The target is a bacterial response regulator receiver domain-containing protein.

Target sequence: MHILFVDDLPDTRDVFRLAFGIQGHQTSLASNGREAVEAVREAAFDAIIIDVEMPEMNGFDAVTHIRGLEHGIKVPIIMFTAYGDNEAQEKSTAAGADLLLHKPILPQELLLRIEQLST

Starting antibody Fv, numbered sequentially along its heavy (H:) and light (L:) chains: VH: EVQLLESGGGLVQPGGSLRLSCAASGFTFSNYPMSWVRQAPGKGLEWVSSITIDEDGTYYADSVKGRFTISRDNSKNTLYLQMNSLRAEDTAVYYCARIAPLGGGGEYGLDVWGQGTTVTVSS VL: QAVLTQPASLSASPGASASLTCTLRSGISVGKYAIYWYQQKPGSPPQYLLRYASDSDKQQGSGVPSRFSGSKDASANAGILLISGLQSEDEADYYCMIDDKLDFVFGGGTKLTVL

Co-folded model of the target and the binder:
């Protein structure tokens, strides 16, 4: 799969890119919501994984924007957050995400959830 | 609070052209795909065209393909429909509608509609 | 062959229930699509009512009364809009719709008369 992974923390991006690479997946990285939107404009991905709390454009706003793009219309989108309350779940659904997960989560678990959404 | 207002309808002869506009307010227009839906007098709803937020994704009903062009200006919060080579069967009320992801997994619906603008194609 | 077929009209008494059907063309399974429902009163634009894909995947439009509900009949290959406790203001045209990657397809509409 070609996965877009969006998180503002460089160490997190590096860890997940390496872990996905070991499993044979390609990973594109974005450090904020604006970069994520630009990446989806330019290429189609098999899945998008995006952090809720980011500078410039938060994850909910980014997902709303991505869902309006040609390459973003149908792609599986998983959001993840440290603060998964009922309000966050409602905002995630309203933005058009497929799933909201609570941190911490292992890369292998993310891949399993992506595969479940793709079937 | 969310509002869509169409304009530019009128009487036009067959073979003529007309440009419809839809002014949006009360929401972030640049985050939403948009659609045109028409309704001929006494008839049902017919989807005409849709556009993504980046304008590269344009979709048309077969009945209008090659004659109509959907476009948008995100800086003006305005959706457009350029209608060329008009025919009598294009006579309808034209509605502007907002596309929203009303379900997960890339499912979309038309959640906000304008009041419509009337296009009459008659000699 | 219309993609979505609705009966042209339906009548029901105040306080009763009305069951409006939206049948998909042979070769298109109702199980693959969420069914969207719209209400249109004379002189007004359509309004979104609800969508139904399954009991665990459905959504009510903002301000739409709970007496409006969706379901599917797989044996008839149809989506169903149920309106219970019919009121005079429910007299309207009702359209079903499906979405295929921003290509929307409407049914022909059903005129509901409450009398």
């Amino acid at each position: 799969m070609h996965i877009l992974f969006v998180d503002d923390l460089p160490d997190t991006r590096d860890v997940f890119r390496l872990a996905f690479g070991i499993q044979g997946h390609q990973t594109s990285l974005a450090s904020n919501g604006r970069e994520a939107v630009e990446a989806v404009r330019e290429a189609a991905f098999d899945a998008i994984i995006i952090d809720v709390e980011m500078p410039e454009m938060n994850g909910f706003d980014a997902v709303t924007h991505i869902r309006g793009l040609e390459h973003g219309i149908k792609v599986p989108i998983i959001m993840f957050t440290a603060y998964g309350d009922n309000e966050a779940q409602e905002k995630s659904t309203a933005a058009g995400a497929d799933l909201l997960l609570h941190k911490p989560i292992l890369p292998q678990e993310l891949l399993l959830r992506i595969e479940q959404l793709s079937t | 609070e969310v509002q869509l207002l169409e304009s530019g309808g009128g009487l036009v002869q067959p073979g003529g052209s007309l440009r419809l506009s839809c002014a949006a307010s009360g929401f972030t227009f640049s985050n939403y795909p948009m659609s045109w839906v028409r309704q001929a007098p006494g008839k049902g709803l017919e989807w005409v065209s849709s556009i993504t937020i980046d304008e590269d994704g344009t979709y048309y009903a077969d009945s209008v393909k090659g004659r109509f062009t959907i476009s948008r200006d995100n800086s003006k919060n305005t959706l457009y429909l350029q209608m060329n080579s008009l025919r009598a069967e294009d006579t309808a009320v034209y509605y502007c509608a907002r596309i929203a992801p009303l379900g997960g997994g890339g499912e979309y619906g038309l959640d906000v509609w304008g009041q419509g603008t009337t296009v009459t194609v008659s000699s | 062959q219309a993609v979505l077929t609705q009966p042209a009209s339906l009548s029901a008494s105040p306080g009763a229930s009305a069951s409006l059907t939206c049948t998909l063309r042979s070769g298109i399974s109702v199980g693959k699509y969420a069914i969207y429902w719209y209400q249109q009163k004379p002189g007004s634009p359509p309004q979104y009512l609800l969508r139904y894909a399954s009991d665990s995947d459905k959504q009510q439009g903002s301000g739409v009364p709970s007496r409006f509900s969706g379901s599917k009949d797989a044996s008839a290959n149809a989506g169903i809009l149920l309106i219970s406790g019919l009121q005079s203001e429910d007299e309207a045209d009702y359209y079903c719709m499906i979405d295929d990657k921003l290509d929307f397809v409407f049914g022909g509409g059903t005129k509901l008369t409450v009398l």

All structures and binding outcomes described here are computed predictions, and none has been measured.

## Round 1: H:Y108R

The substitution H:Y108R, in CDR-H3, is expected to reduce affinity relative to the starting design. The tyrosine lies against I73 of the target, whose residues carry no prefix, and hydrogen-bonds to the backbone of R67 and I73. With arginine, the antibody cannot be placed reliably on the target. A flexible, charged side chain may be a poor replacement for a polar ring here.

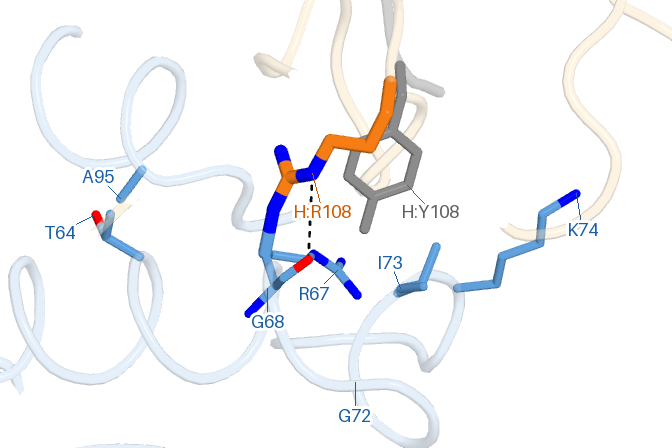
H:Y108R near target R67, I73 and K74, with the old side chain in gray, the new one in orange and target residues in blue. Each close-up shows one of several predicted models, with close polar atoms joined by dashes; only those that persist from model to model count as bonds in the text.

## Round 2: Four substitutions in CDR-H3

Combining H:P101M, H:G105A, H:G106W and H:Y108V lowers the expected affinity. In the starting design, H:P101 rests on G96, the H:G105 backbone hydrogen-bonds to D98, and H:G106 grazes R67, I73 and K74. The variant enlarges both glycines and removes the tyrosine's hydrogen-bonding group, but its binding mode is uncertain and no single substitution can be blamed.

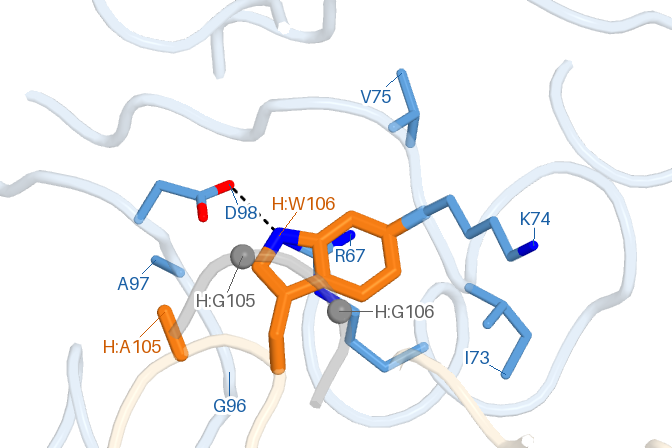
H:G106W and H:G105A beside target R67, I73, K74 and D98.

## Round 3: Substitutions across the heavy-chain CDRs

Together, H:P33Q, H:D54R, H:G57Y and H:Y108G are predicted to reduce affinity. Beforehand, H:P33 in CDR-H1 contacts G68, while in CDR-H2, H:D54 contacts L69 and H:G57 only brushes E70. No dependable complex emerges for the variant. Removing the H:Y108 side chain is a plausible cost, although its effect cannot be separated from the others.

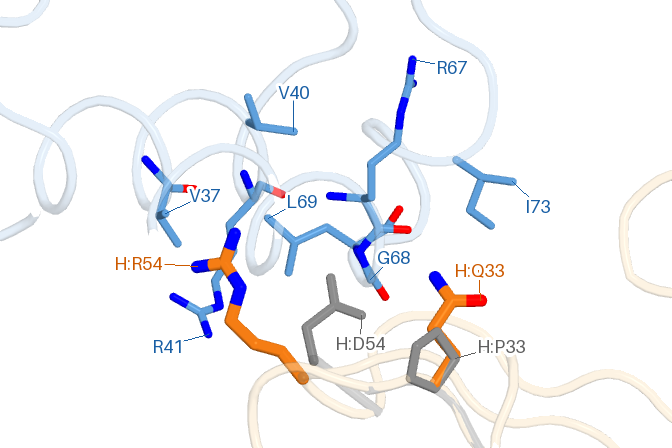
H:D54R and H:P33Q, overlaid on the starting pose, near target R41, G68 and L69.

## Round 4: H:G105D

Affinity is expected to fall with H:G105D. This CDR-H3 glycine bonds to D98 through its backbone, so an aspartate would bring one carboxylate close to another. Charge repulsion or the loss of glycine's backbone freedom could be responsible, but the variant's placement is too uncertain to distinguish them.

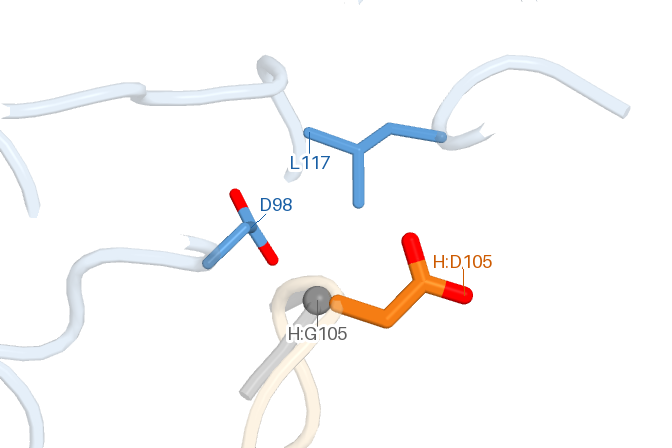
H:G105D with target D98 and L117.

## Round 5: H:G106V

At the adjacent position, H:G106V is expected to reduce affinity. The glycine makes only glancing contact with R67, I73 and K74, and the valine variant has no well-defined position on the target. The loop may need a conformation that a β-branched residue adopts poorly.

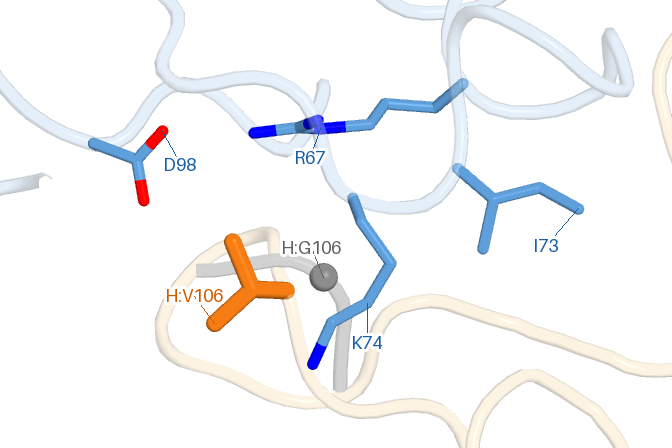
H:G106V among target R67, I73, K74 and D98.

## Round 6: H:D54Y

The prediction for H:D54Y is reduced affinity. The original aspartate sits against L69, and although an aromatic ring could in principle cover more of a leucine, no credible arrangement is found for the variant. This suggests that the site is ill suited to a bulky ring, or benefits from a negative charge.

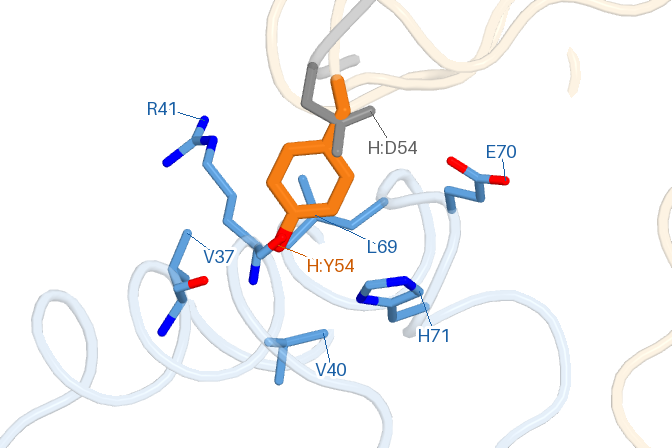
H:D54Y, superimposed on the starting pose, near target R41, L69 and E70.

## Round 7: H:G57H

Introducing H:G57H into CDR-H2 reduces the expected affinity. The glycine scarcely reaches E70, and the histidine's contacts cannot be assigned with confidence. The contacts therefore do not explain the result, though the loop may depend on glycine's flexibility.

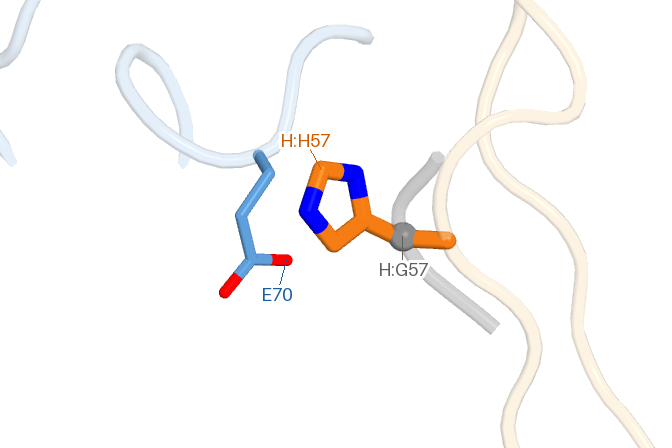
H:G57H next to target E70.

## Round 8: Substitutions in CDR-H2 and at H:P101

The set H:I53F, H:D54F, H:G57N and H:P101A is expected to reduce affinity. H:I53 normally nestles against H65, G68 and L69 and shares a main-chain hydrogen bond with G68. Adjacent phenylalanines might crowd this close fit, but the complex is poorly defined, and the changes near E70 and G96 could also contribute.

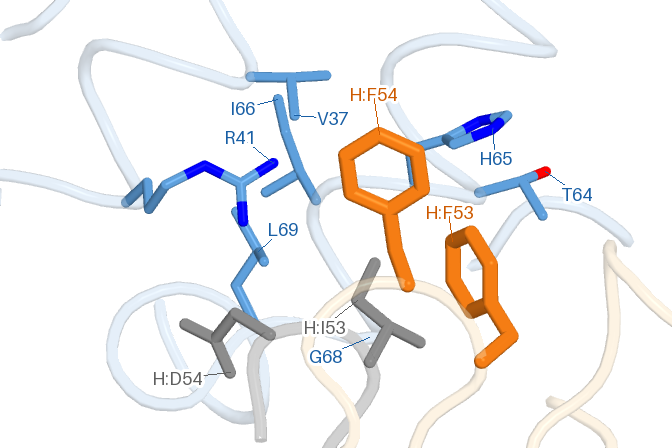
H:I53F and H:D54F with target R41, H65, G68 and L69.

## Round 9: H:T52S

With H:T52S, predicted affinity declines. This CDR-H2 threonine lies against L69 and E70. Serine retains the hydroxyl but lacks the methyl group, and the variant does not dock convincingly. The branched shape of threonine may therefore matter, either for packing or for supporting the loop.

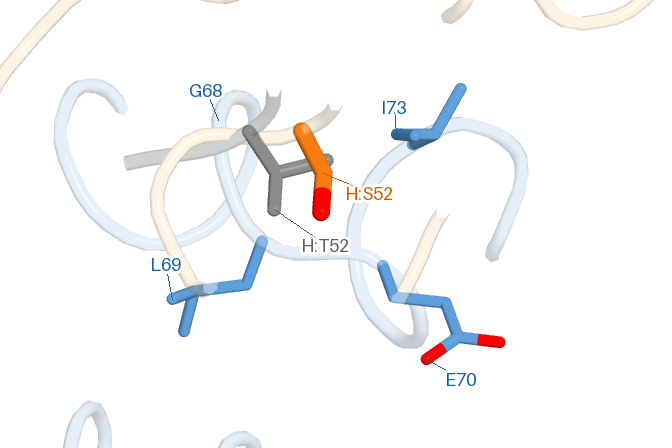
H:T52S beside target G68, L69, E70 and I73.

## Round 10: Paired substitutions in CDR-H2 and CDR-H3

Making H:T52H, H:D54W, H:G105K and H:G106S at once is expected to reduce affinity. They enlarge the residues facing L69 and E70 and replace the glycines near D98 and K74. The resulting interface is unresolved, so the cause could lie in either loop. The starting design remains the current lead.

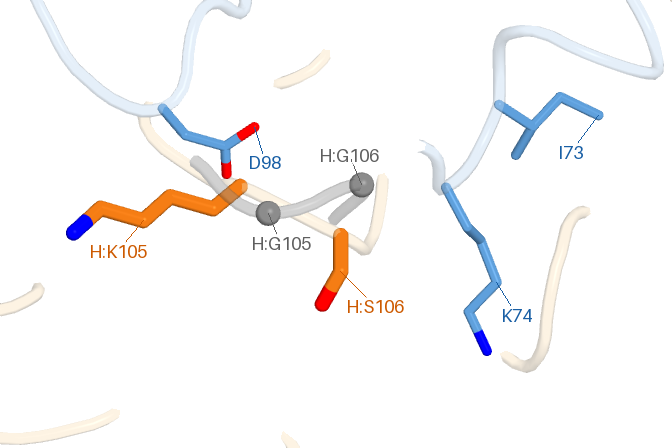
H:G105K and H:G106S, laid onto the starting pose, near target I73, K74 and D98.

## Round 11: H:D54E

The substitution H:D54E is expected to enhance affinity greatly. Glutamate preserves the contact with L69, and it also lies against R41, forms a salt bridge with it and hydrogen-bonds to H65. The extra methylene apparently carries the carboxylate to partners that aspartate cannot reach, and the tyrosine tried earlier has no such charge to offer.

Nearby, H:D56 gains contact with L69 and a hydrogen bond to the E70 backbone, although it also comes close to that residue's negative charge. This variant becomes the current lead.

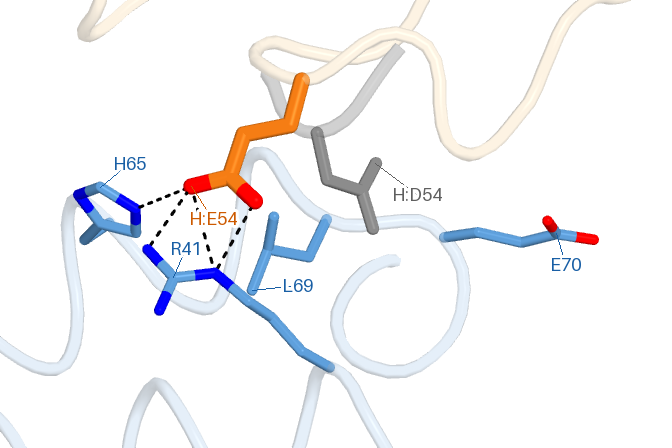
H:D54E with target R41, H65, L69 and E70.

## Round 12: H:P101I

Added to the current lead, H:P101I enhances the expected affinity. Where proline rests only on G96, isoleucine reaches R67 as well, probably by laying its hydrocarbon against the aliphatic part of the arginine.

The rest of CDR-H3 adjusts. H:Y108 now leans on R67, and H:G106 gains a main-chain hydrogen bond with G96, while backbone hydrogen bonds from H:G105 to R67 and from H:G106 to K74 disappear. The benefit may thus reflect both added packing and a reseated loop. H:P101I is carried forward with H:D54E.

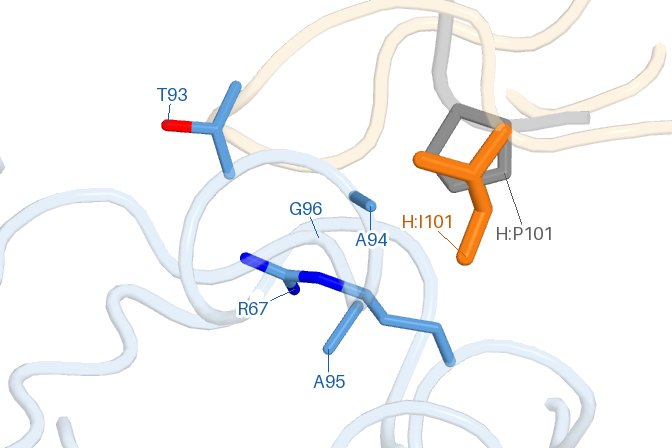
H:P101I near target R67, A95 and G96.

## Round 13: H:T52H

A large reduction in affinity is expected from H:T52H alone. Threonine fits against L69 and E70 in the current lead, whereas the histidine variant has no trustworthy binding mode. Since the smaller serine is also unfavorable, the position appears to select closely for size and shape. Threonine is retained.

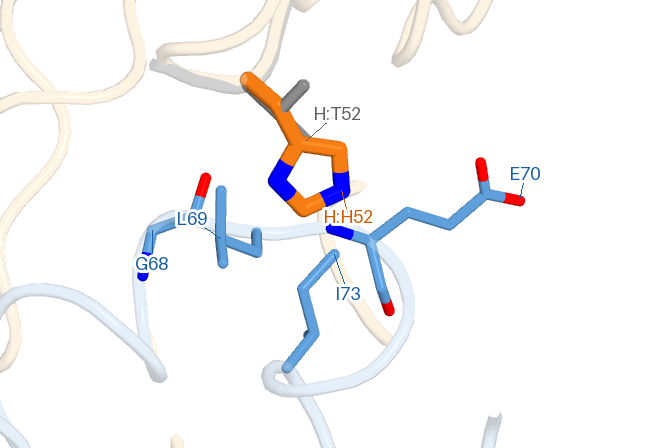
H:T52H, overlaid on the current lead's pose, beside target L69 and E70.

## Round 14: H:Y108I

H:Y108I is predicted to reduce affinity. Tyrosine contacts R67 and I73 and hydrogen-bonds to their backbone, while isoleucine merely skims I73. Packing is also lost between H:D56 and E70, H:Y59 and I73, and L:K101 and K74, and a new hydrogen bond from H:Y59 to E70 evidently does not compensate. Hydrophobicity alone seems insufficient at a site that offers backbone hydrogen bonds, and the current lead is unchanged.

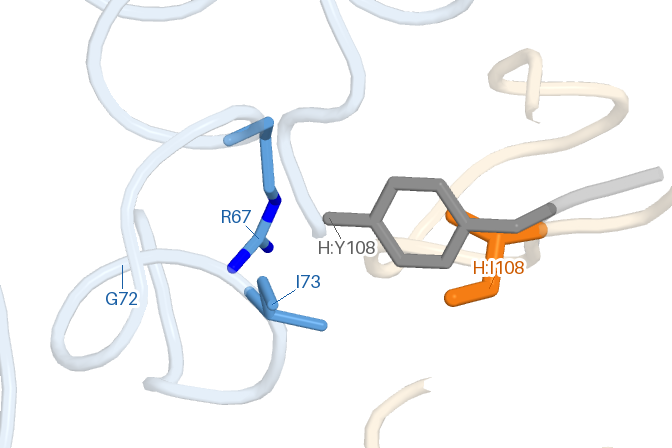
H:Y108I with target R67, G72 and I73.

## Round 15: Substitutions in CDR-H2, CDR-H3 and CDR-L3

The combination of H:D56L, H:G104R, H:G106E and L:K101T is expected to reduce affinity sharply. In the current lead, H:D56 touches L69 and E70 and bonds to the E70 backbone, H:G104 lies at the edge of T93, G96 and A97, H:G106 bonds to G96, and L:K101 rests on K74.

Leucine would remove the like-charge pairing with E70 but also the side-chain hydrogen bond, and long, charged residues might distort the glycine-rich loop. Without a reliable complex these explanations remain conjecture, and none of the substitutions is kept.

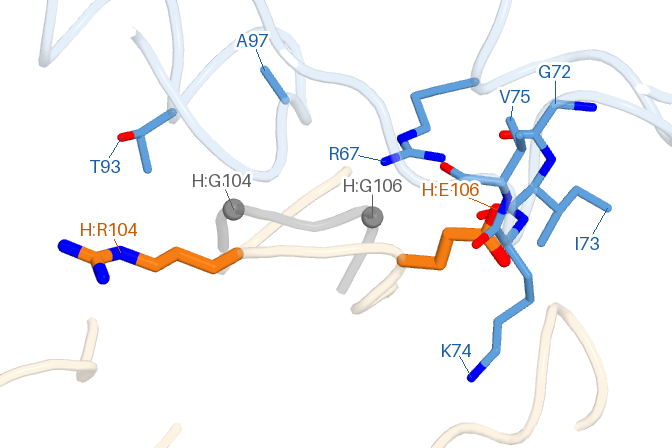
H:G106E and H:G104R, superimposed on the current lead's pose, near target R67, K74, T93 and A97.

## Round 16: Substitutions in CDR-H3, CDR-L2 and CDR-L3

Jointly, H:A100T, H:Y108H, L:A53S and L:D99E are expected to enhance affinity. L:D99 has no persistent target contact, but the longer L:E99 forms a salt bridge with K74. H:H108 maintains the ring's packing against R67 and I73 and the hydrogen bond to the R67 backbone, while giving up the one to I73. Positions H:100 and L:53 make no lasting contact before or after.

Elsewhere, the backbones of H:G57 and H:G106 gain hydrogen bonds to E70 and K74 respectively, H:I101 reaches T64, and the charge of H:D56 no longer sits close to that of E70. The salt bridge is an attractive explanation, but no variant isolates it. All four substitutions pass into the current lead.

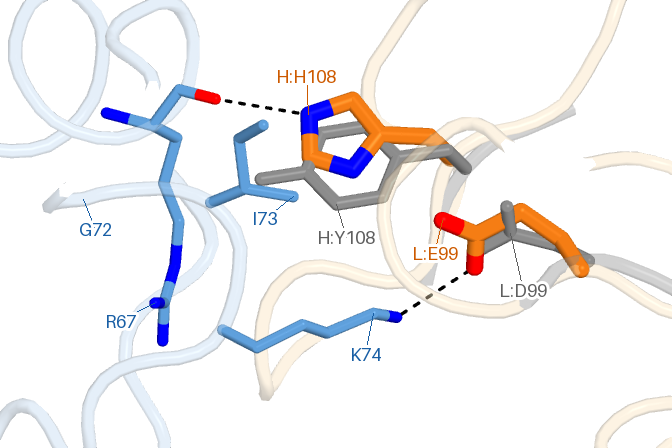
H:Y108H and L:D99E with target R67, I73 and K74.

## Round 17: H:G103L

Expected affinity drops with H:G103L. The glycine lightly touches T93 and G96, and leucine makes fuller contact with T93. However, H:I101 shifts from T64 and A95 onto G96, and H:G106 loses its main-chain hydrogen bond with G96. The local gain seems to come at the expense of the loop's overall fit, and the substitution is not retained.

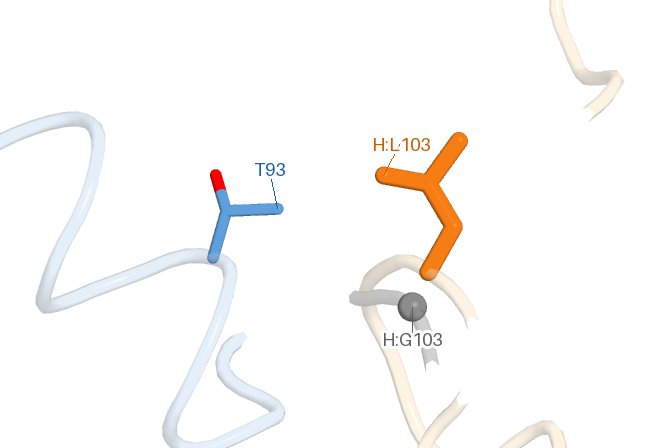
H:G103L beside target T93.

## The final design and the target's preferences

The best design overall is that of round 16, which carries H:D54E, H:A100T, H:P101I, H:Y108H, L:A53S and L:D99E. Its interface is modelled with confidence, and its predicted affinity is far higher than that of the starting design.

Final sequence: VH: EVQLLESGGGLVQPGGSLRLSCAASGFTFSNYPMSWVRQAPGKGLEWVSSITIEEDGTYYADSVKGRFTISRDNSKNTLYLQMNSLRAEDTAVYYCARITILGGGGEHGLDVWGQGTTVTVSS VL: QAVLTQPASLSASPGASASLTCTLRSGISVGKYAIYWYQQKPGSPPQYLLRYSSDSDKQQGSGVPSRFSGSKDASANAGILLISGLQSEDEADYYCMIEDKLDFVFGGGTKLTVL

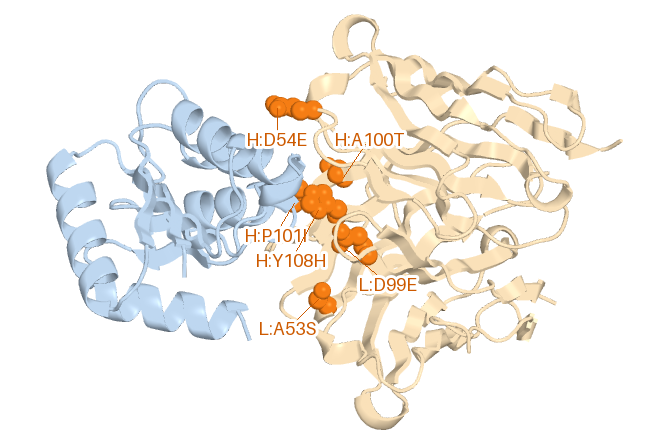
The final complex, with the target in pale blue, the binder in pale orange and side chains that differ from the start as orange spheres.

The predictions favor a binder that fits closely around the target stretch from T64 to K74, with acidic side chains long enough to reach nearby basic residues. Glutamate at H:54, paired with R41, has the clearest support, and glutamate at L:99 pairs similarly with K74. In CDR-H2, the β-branched H:T52 and H:I53 cover H65 and G68 to E70, while H:D56 and H:G57 hydrogen-bond to E70.

In CDR-H3, the models prefer isoleucine at H:101, against T64, R67 and A95, and a hydrogen-bonding ring, tyrosine or histidine, at H:108. That ring joins H:Y59, L:K101 and L:L102 around I73, while H:G105 and H:G106 present their backbone to K74, G96 and A97.

The predictions argue against serine or histidine at H:52, an aromatic residue at H:54, arginine or isoleucine at H:108, and added side chains at H:G57, H:G103, H:G105 and H:G106. On this surface they favor modest extensions toward nearby partners, with the loop glycines left in place.